# Design review: a nanobody against a reactive intermediate/imine deaminase

The starting design was a 123-residue nanobody directed at a reactive intermediate/imine deaminase from a Marinimicrobia bacterium.

Target sequence: MKIIKTKKSPKAIGTYSQGIAVEGCVFTSGQIGMDPDTGMLIQDNLKDEIGQIFINLENILIEGGSNLDSIIKLNIYMVDLGDFDILNSVMAELLNVENLPARSTVEVSRLPKDANIEIDAIGKIV

Starting nanobody: QVQLQESGGGLVQAGSSLRLACAATGSISSLYRVGWYRQAPGKQRGMVAIIYSDGNTQYADSVKGRFTISRDNAKNTVYLQMNSLKPEDTATYYCHALNLGPSSSSGSNFAYWGQGTQVTVSS

Predicted starting complex, target first:
Amino acid sequence: MKIIKTKKSPKAIGTYSQGIAVEGCVFTSGQIGMDPDTGMLIQDNLKDEIGQIFINLENILIEGGSNLDSIIKLNIYMVDLGDFDILNSVMAELLNVENLPARSTVEVSRLPKDANIEIDAIGKIV
Amino acid sequence: QVQLQESGGGLVQAGSSLRLACAATGSISSLYRVGWYRQAPGKQRGMVAIIYSDGNTQYADSVKGRFTISRDNAKNTVYLQMNSLKPEDTATYYCHALNLGPSSSSGSNFAYWGQGTQVTVSS
Repeated sequence: MKIIKTKKSPKAIGTYSQGIAVEGCVFTSGQIGMDPDTGMLIQDNLKDEIGQIFINLENILIEGGSNLDSIIKLNIYMVDLGDFDILNSVMAELLNVENLPARSTVEVSRLPKDANIEIDAIGKIV
Repeated sequence: QVQLQESGGGLVQAGSSLRLACAATGSISSLYRVGWYRQAPGKQRGMVAIIYSDGNTQYADSVKGRFTISRDNAKNTVYLQMNSLKPEDTATYYCHALNLGPSSSSGSNFAYWGQGTQVTVSS
């Protein structure tokens, strides 16, 4: 088991690791649309918020030897499922549509720092 | 908008080398990642090599040690040096870029694909 740390994603500020590599997989923590350099949460444009989430996810995945193309599972938490079409449009641009991961998407009452979306991923080590 | 143009494909004998080039409009150093993907007829499109904005690289197992991805910021171009080519490397090779970050927020796409260049390796 390897603990993953990278400066290219928001640092862990609580009782969690950014990611864990074990048994040929990388498990990420839940990522919100926070810029790791500025510490600011992107909230003024949902597409950009989702884009930043995937930057944060891929940088954790890369550090563990995976990448976006090797994701096998996504867990998605949204405060408003009405945003589903925007989420799907961004994901269709970013993921390999010929090899899509397994996915759960649920509505939640509230997310850290009042984010609109949080995502965690499991990626296969390549 | 980012536009990608591949070049350098062709028909070669097994054991030969080729160098593919992907020229981009705008600055390639501002792109989150640029990579090469390939697709043979009847196969899924698969990753070959990726170079990230920080210079980190990843390769498919089937090309490790034979292929090298590199970036030339002065020429605004990403290269794929393909050595010791095998018939199983025959495919259409596509350049792919992810433009992620604040500059992509104005309704711009995140992902961009080139039109592809054919590489055929005869035995």

Numbering runs sequentially along each chain, without an antibody scheme. All structures were predicted, and each effect came from comparing computed interfaces rather than from measurement.

The nanobody sat across a largely helical face. Its CDR1 residues Tyr32 and Arg33 and CDR2 residue Tyr52 converged on target Glu58, while Arg33 and framework Tyr37 engaged target Asp69. In CDR3, Leu100 and Phe110 covered a patch that included target Ile55, Val90 and Leu94.

## 1. Ile50Leu and Tyr52Arg

In CDR2, Ile50 grazed target Asn67 and Asp69, while Tyr52 hydrogen-bonded to target Glu58 and packed against Glu58 and Ile62. Predicted binding was reduced, and the starting design remained the current lead.

Leu50 made no lasting contact. Arg52 kept Ile62 and bonded to target Asn59, but lost Glu58 and brought positive charge near target Lys8. Either mutation could have been responsible.

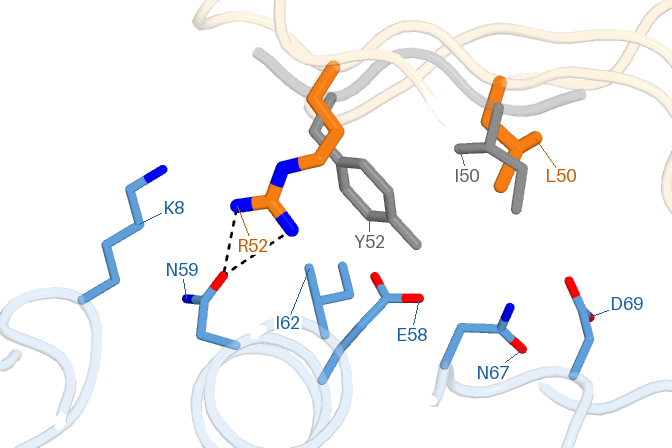
Tyr52Arg and Ile50Leu near target Lys8, Glu58, Ile62 and Asp69, with old side chains gray, new ones orange and target residues blue. Each close-up shows one of several predicted models, with close polar atoms joined by dashes; the text goes by what most predictions agree on, which may be fewer bonds.

## 2. Ser104Thr and Phe110Leu

In CDR3, Ser104 had no steady partner, whereas Phe110 lay against target Lys47, Gly51, Val90, Glu93 and Leu94. The pair left predicted binding essentially unchanged and was not kept.

Leu110 preserved that packing except at Gly51, along with a backbone hydrogen bond to Glu93, suggesting that the ring was dispensable. Thr104 brushed target Asp48, and binder Tyr32 lost its bond to target Asn59.

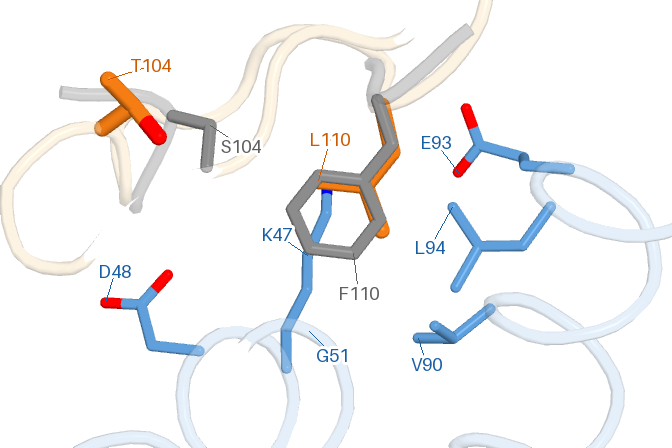
Phe110Leu and Ser104Thr with target Lys47, Asp48, Val90, Glu93 and Leu94.

## 3. Tyr32Trp

Tyr32 of CDR1 rested on target Glu58 and hydrogen-bonded to both it and Asn59. With tryptophan there, predicted binding was reduced, and the mutation was dropped.

Trp32 packed against target Ile55 and Glu58 without either bond, and binder Gln58 stopped packing on target Asn67. The larger ring may have disturbed the nanobody's seating.

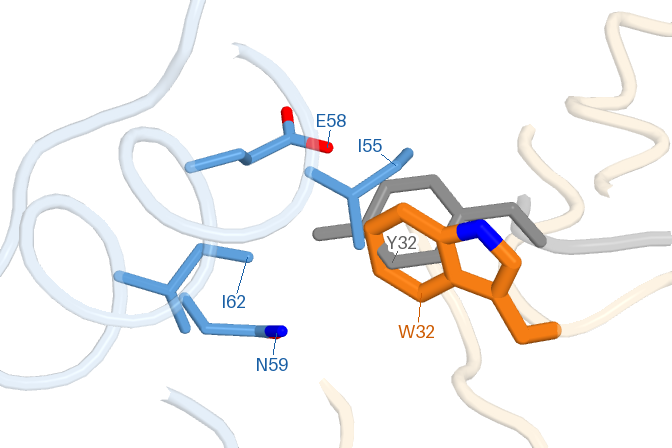
Tyr32Trp beside target Ile55, Glu58 and Asn59.

## 4. Tyr32Phe and Ser105Thr

This step removed the hydroxyl through which Tyr32 could bond to target Glu58 and Asn59, and replaced CDR3 Ser105, which skimmed target Asp48. Predicted binding stayed about level, so the current lead stood.

Thr105 had no steady contact. Phe32, like tryptophan, packed against Ile55 and Glu58 without hydrogen bonds, so bulk seemed a likelier explanation for step 3 than the missing bonds.

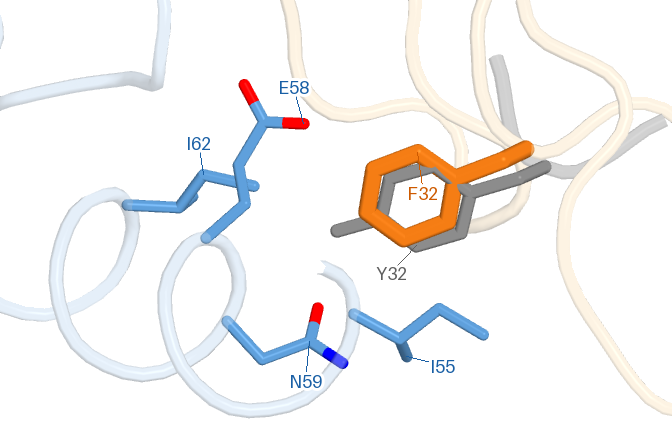
Tyr32Phe beside target Ile55, Glu58 and Asn59.

## 5. Asn56Arg and Phe110Lys

Asn56 in CDR2 only brushed target Ile62, while Phe110 covered the patch around target Val90 and Leu94. Predicted binding improved, and this variant became the current lead.

Arg56 packed against target Lys8 and Ile62 and hydrogen-bonded to Asn59, which binder Tyr32 released. Lys110 merely grazed target Glu93. Arginine's reach plausibly outweighed both its like charge near Lys8 and the lost phenylalanine packing, but neither mutation was tested alone.

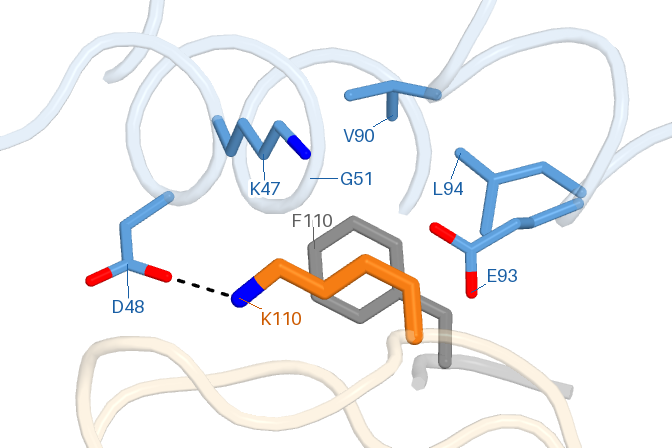
Phe110Lys with target Lys47, Val90, Glu93 and Leu94.

## 6. Asn109Pro

CDR3 Asn109 made only glancing contact with target Glu93. Proline left predicted binding about the same and was not adopted.

Pro109 packed against target Lys47, Val90 and Leu94, where Phe110 had been. Its nonpolar ring suited that surface, yet the added contact brought no clear gain.

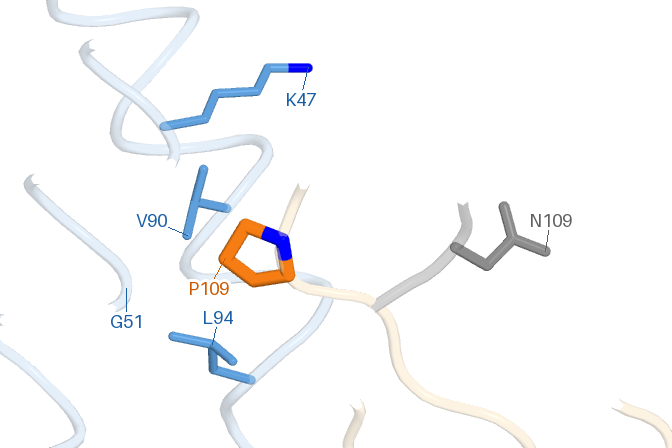
Asn109Pro near target Lys47, Val90 and Leu94, with the old binder laid onto the new pose.

## 7. Tyr52Gly and His96Phe

Tyr52 bonded to target Glu58 and leaned on Ile62, while His96 in CDR3 had no regular partner. Predicted binding was sharply reduced, and the pair was discarded.

The variant could not be placed reliably on the target. Removing the tyrosine side chain was a plausible cause, although Phe96 may have contributed.

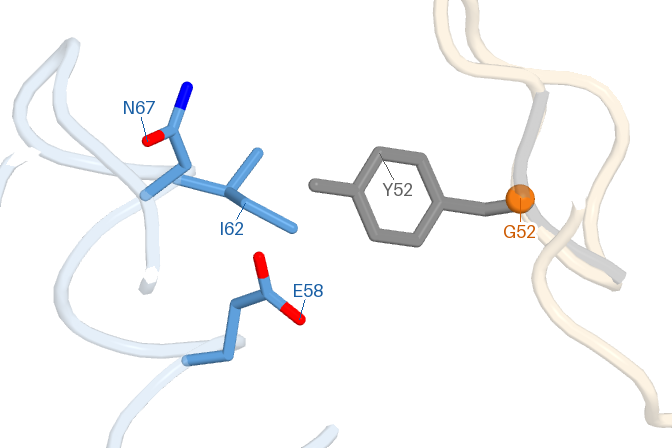
Tyr52Gly near target Glu58 and Ile62, with the variant laid onto the earlier design's pose.

## 8. Arg33Ala and Leu98Phe

Arg33 formed salt bridges with target Glu58 and Asp69, and CDR3 Leu98 packed against target Leu94. Together the mutations greatly reduced predicted binding, leaving the current lead in place.

No dependable pose emerged. Alanine could not pair with the acids, and phenylalanine may have crowded Leu94, but the effects were inseparable.

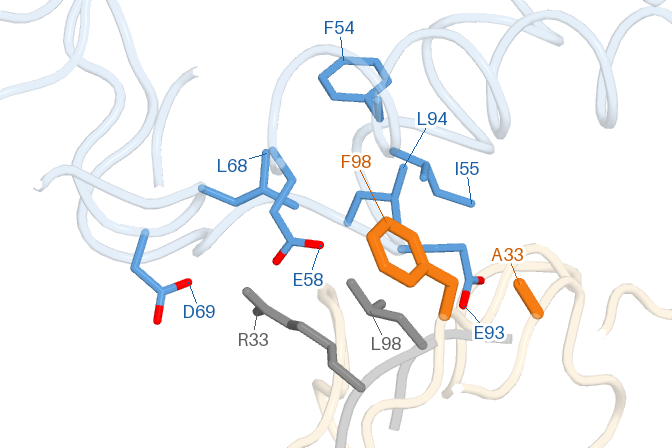
Leu98Phe and Arg33Ala with target Glu58, Asp69 and Leu94.

## 9. Arg33Glu and Tyr52Arg

Both original residues engaged target Glu58, with Arg33 also reaching Asp69 and Tyr52 reaching Ile62. A large reduction in predicted binding followed, and neither mutation was retained.

The pose was uncertain. Glu33 would have faced acidic residues, and repulsion probably compounded the loss of the tyrosine.

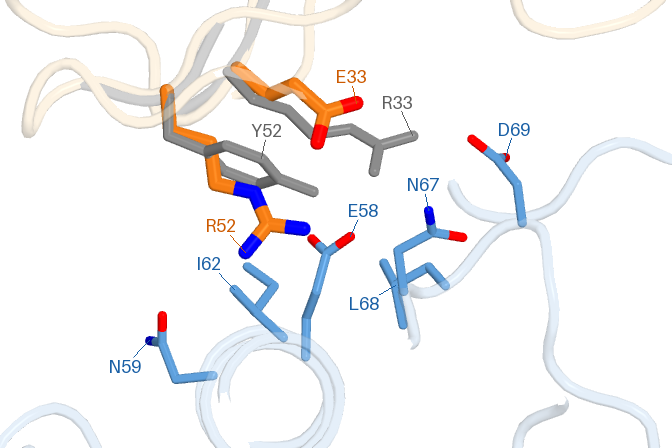
Tyr52Arg and Arg33Glu near target Glu58, Ile62 and Asp69, with the variant laid onto the earlier design's pose.

## 10. Leu98Met and Ala111Lys

Leu98 touched target Leu94, and Ala111, also in CDR3, made a backbone hydrogen bond to target Glu93. Predicted binding was much reduced, so the current lead held.

There was no trustworthy arrangement to inspect. Flexible methionine may have fitted less snugly than leucine, or lysine may have been too long for alanine's place.

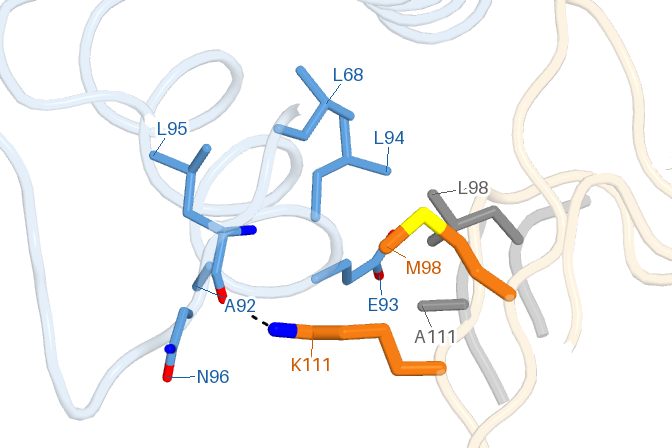
Ala111Lys and Leu98Met near target Glu93, Leu94 and Asn96.

## 11. Ser53Arg

Ser53 in CDR2 had no persistent contact with the target. Arginine improved predicted binding and was carried forward in the current lead.

Arg53 had no steady partner either. Elsewhere, binder Tyr37 and His96 gained hydrogen bonds to target Asn96, and binder Gln44 packed against target Glu98. The effect may have been indirect, since local contacts did not explain it.

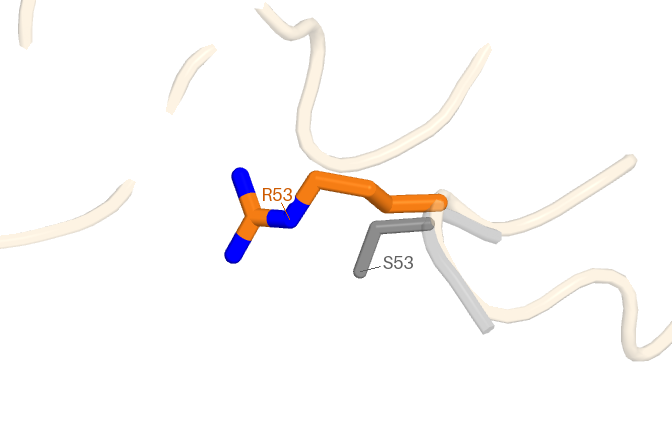
Ser53Arg, with no target residue close enough to be drawn.

## 12. Ser103Arg

CDR3 Ser103 lightly touched target Asp48. This substitution reduced predicted binding steeply and was set aside.

Arg103 formed a salt bridge with target Asp44, so the visible contacts did not account for the loss. The loop's shape may have depended on serine.

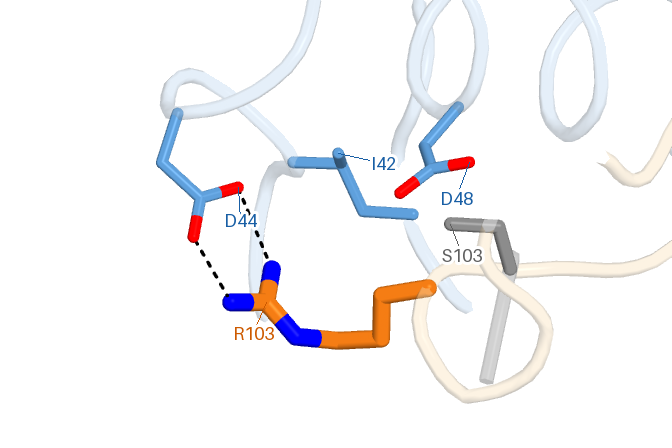
Ser103Arg near target Asp44 and Asp48, with the old binder laid onto the new pose.

## 13. Asp54Asn and Leu98Tyr

Asp54 in CDR2 formed a salt bridge with target Lys8, while Leu98 rested on target Leu94. The variant showed greatly reduced predicted binding and was not kept.

Its placement was unreliable. Asparagine removed the charge that complemented Lys8, and tyrosine added bulk. Every replacement of Leu98 had accompanied a large loss, hinting at a strict shape requirement, though each came with another mutation.

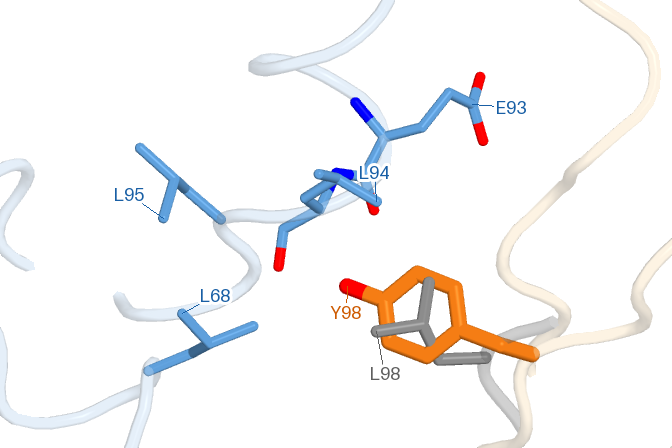
Leu98Tyr near target Leu68, Glu93 and Leu94, with the variant laid onto the earlier design's pose.

## 14. Leu100Phe and Ser103Gly

Leu100 packed against target Ile55 and Leu94, and Ser103 grazed target Asp48. Predicted binding was markedly reduced, and the current lead stayed.

Phe100 additionally reached target Phe54 and Leu68, while Gly103 had no stable contact. Binder Tyr37, His96 and Trp113 lost interactions with target Asn96. The ring may have shifted the nanobody, or losing Ser103 may again have been costly.

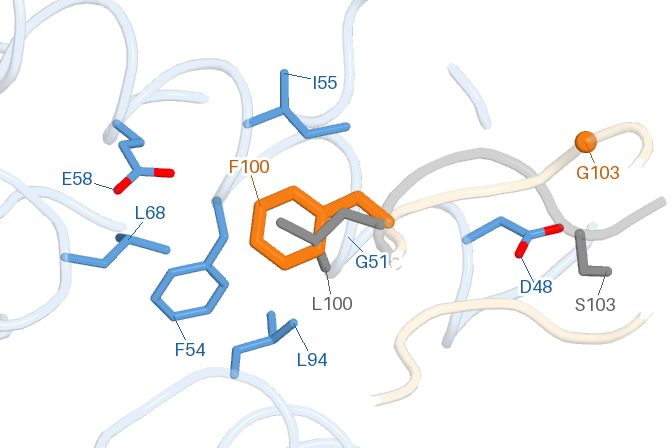
Leu100Phe and Ser103Gly with target Asp48, Phe54, Ile55, Leu68 and Leu94.

## 15. Leu100Ile and Asn109Pro

Leu100 lay against target Ile55 and Leu94. In the current lead, Asn109 touched target Val90 and hydrogen-bonded to the backbone of target Lys47. The combination improved predicted binding and became the current lead.

Ile100 kept leucine's partners and added target Gly51. Pro109 packed against Lys47, Val90 and Leu94, and binder Lys110 gained a salt bridge with target Glu93. Proline alone had been neutral in an earlier design, suggesting that isoleucine's branching or the combination mattered.

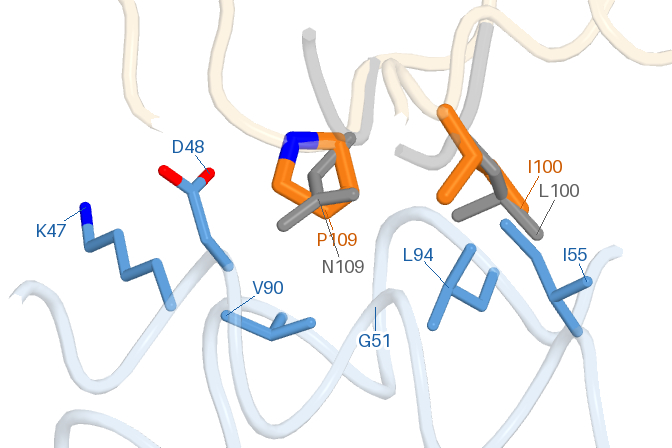
Asn109Pro and Leu100Ile with target Lys47, Gly51, Ile55, Val90 and Leu94.

## The best design and what the target favored

The best design carried Ser53Arg, Asn56Arg, Leu100Ile, Asn109Pro and Phe110Lys. Its interface was modelled with confidence, and predicted binding was greatly improved over the start.

Final nanobody: QVQLQESGGGLVQAGSSLRLACAATGSISSLYRVGWYRQAPGKQRGMVAIIYRDGRTQYADSVKGRFTISRDNAKNTVYLQMNSLKPEDTATYYCHALNIGPSSSSGSPKAYWGQGTQVTVSS

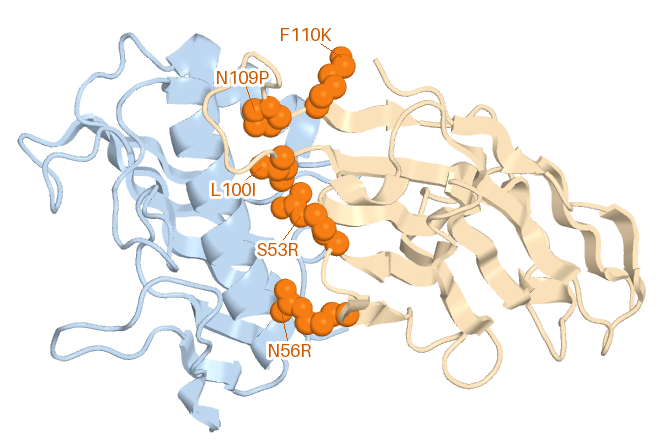
The whole final complex, with the target pale blue, the binder pale orange and side chains that differ from the start as orange spheres.

Around the target's acidic Glu58 and Asp69, the predictions favored positively charged Arg33, hydrogen-bonding Tyr37 and Tyr52, and a tyrosine-sized ring at binder position 32. Nearby, binder Asp54 complemented target Lys8, the long Arg56 reached target Asn59 and Ile62, and binder Gln58 bonded to target Ser66 and Asn67.

On the nonpolar patch of target Gly51, Ile55, Val90 and Leu94, they favored compact aliphatic residues: Leu98, Ile100 and Pro109. Binder Lys110 and the Ala111 backbone held target Glu93 at its edge. Arg53 helped without a direct contact.

The predictions argued against Trp32 and Arg103, even though the latter made a salt bridge. Less certainly, because the mutations came in pairs, they disfavored replacing Arg33, Tyr52, Asp54, Leu98 or Ala111, or putting phenylalanine at binder position 100.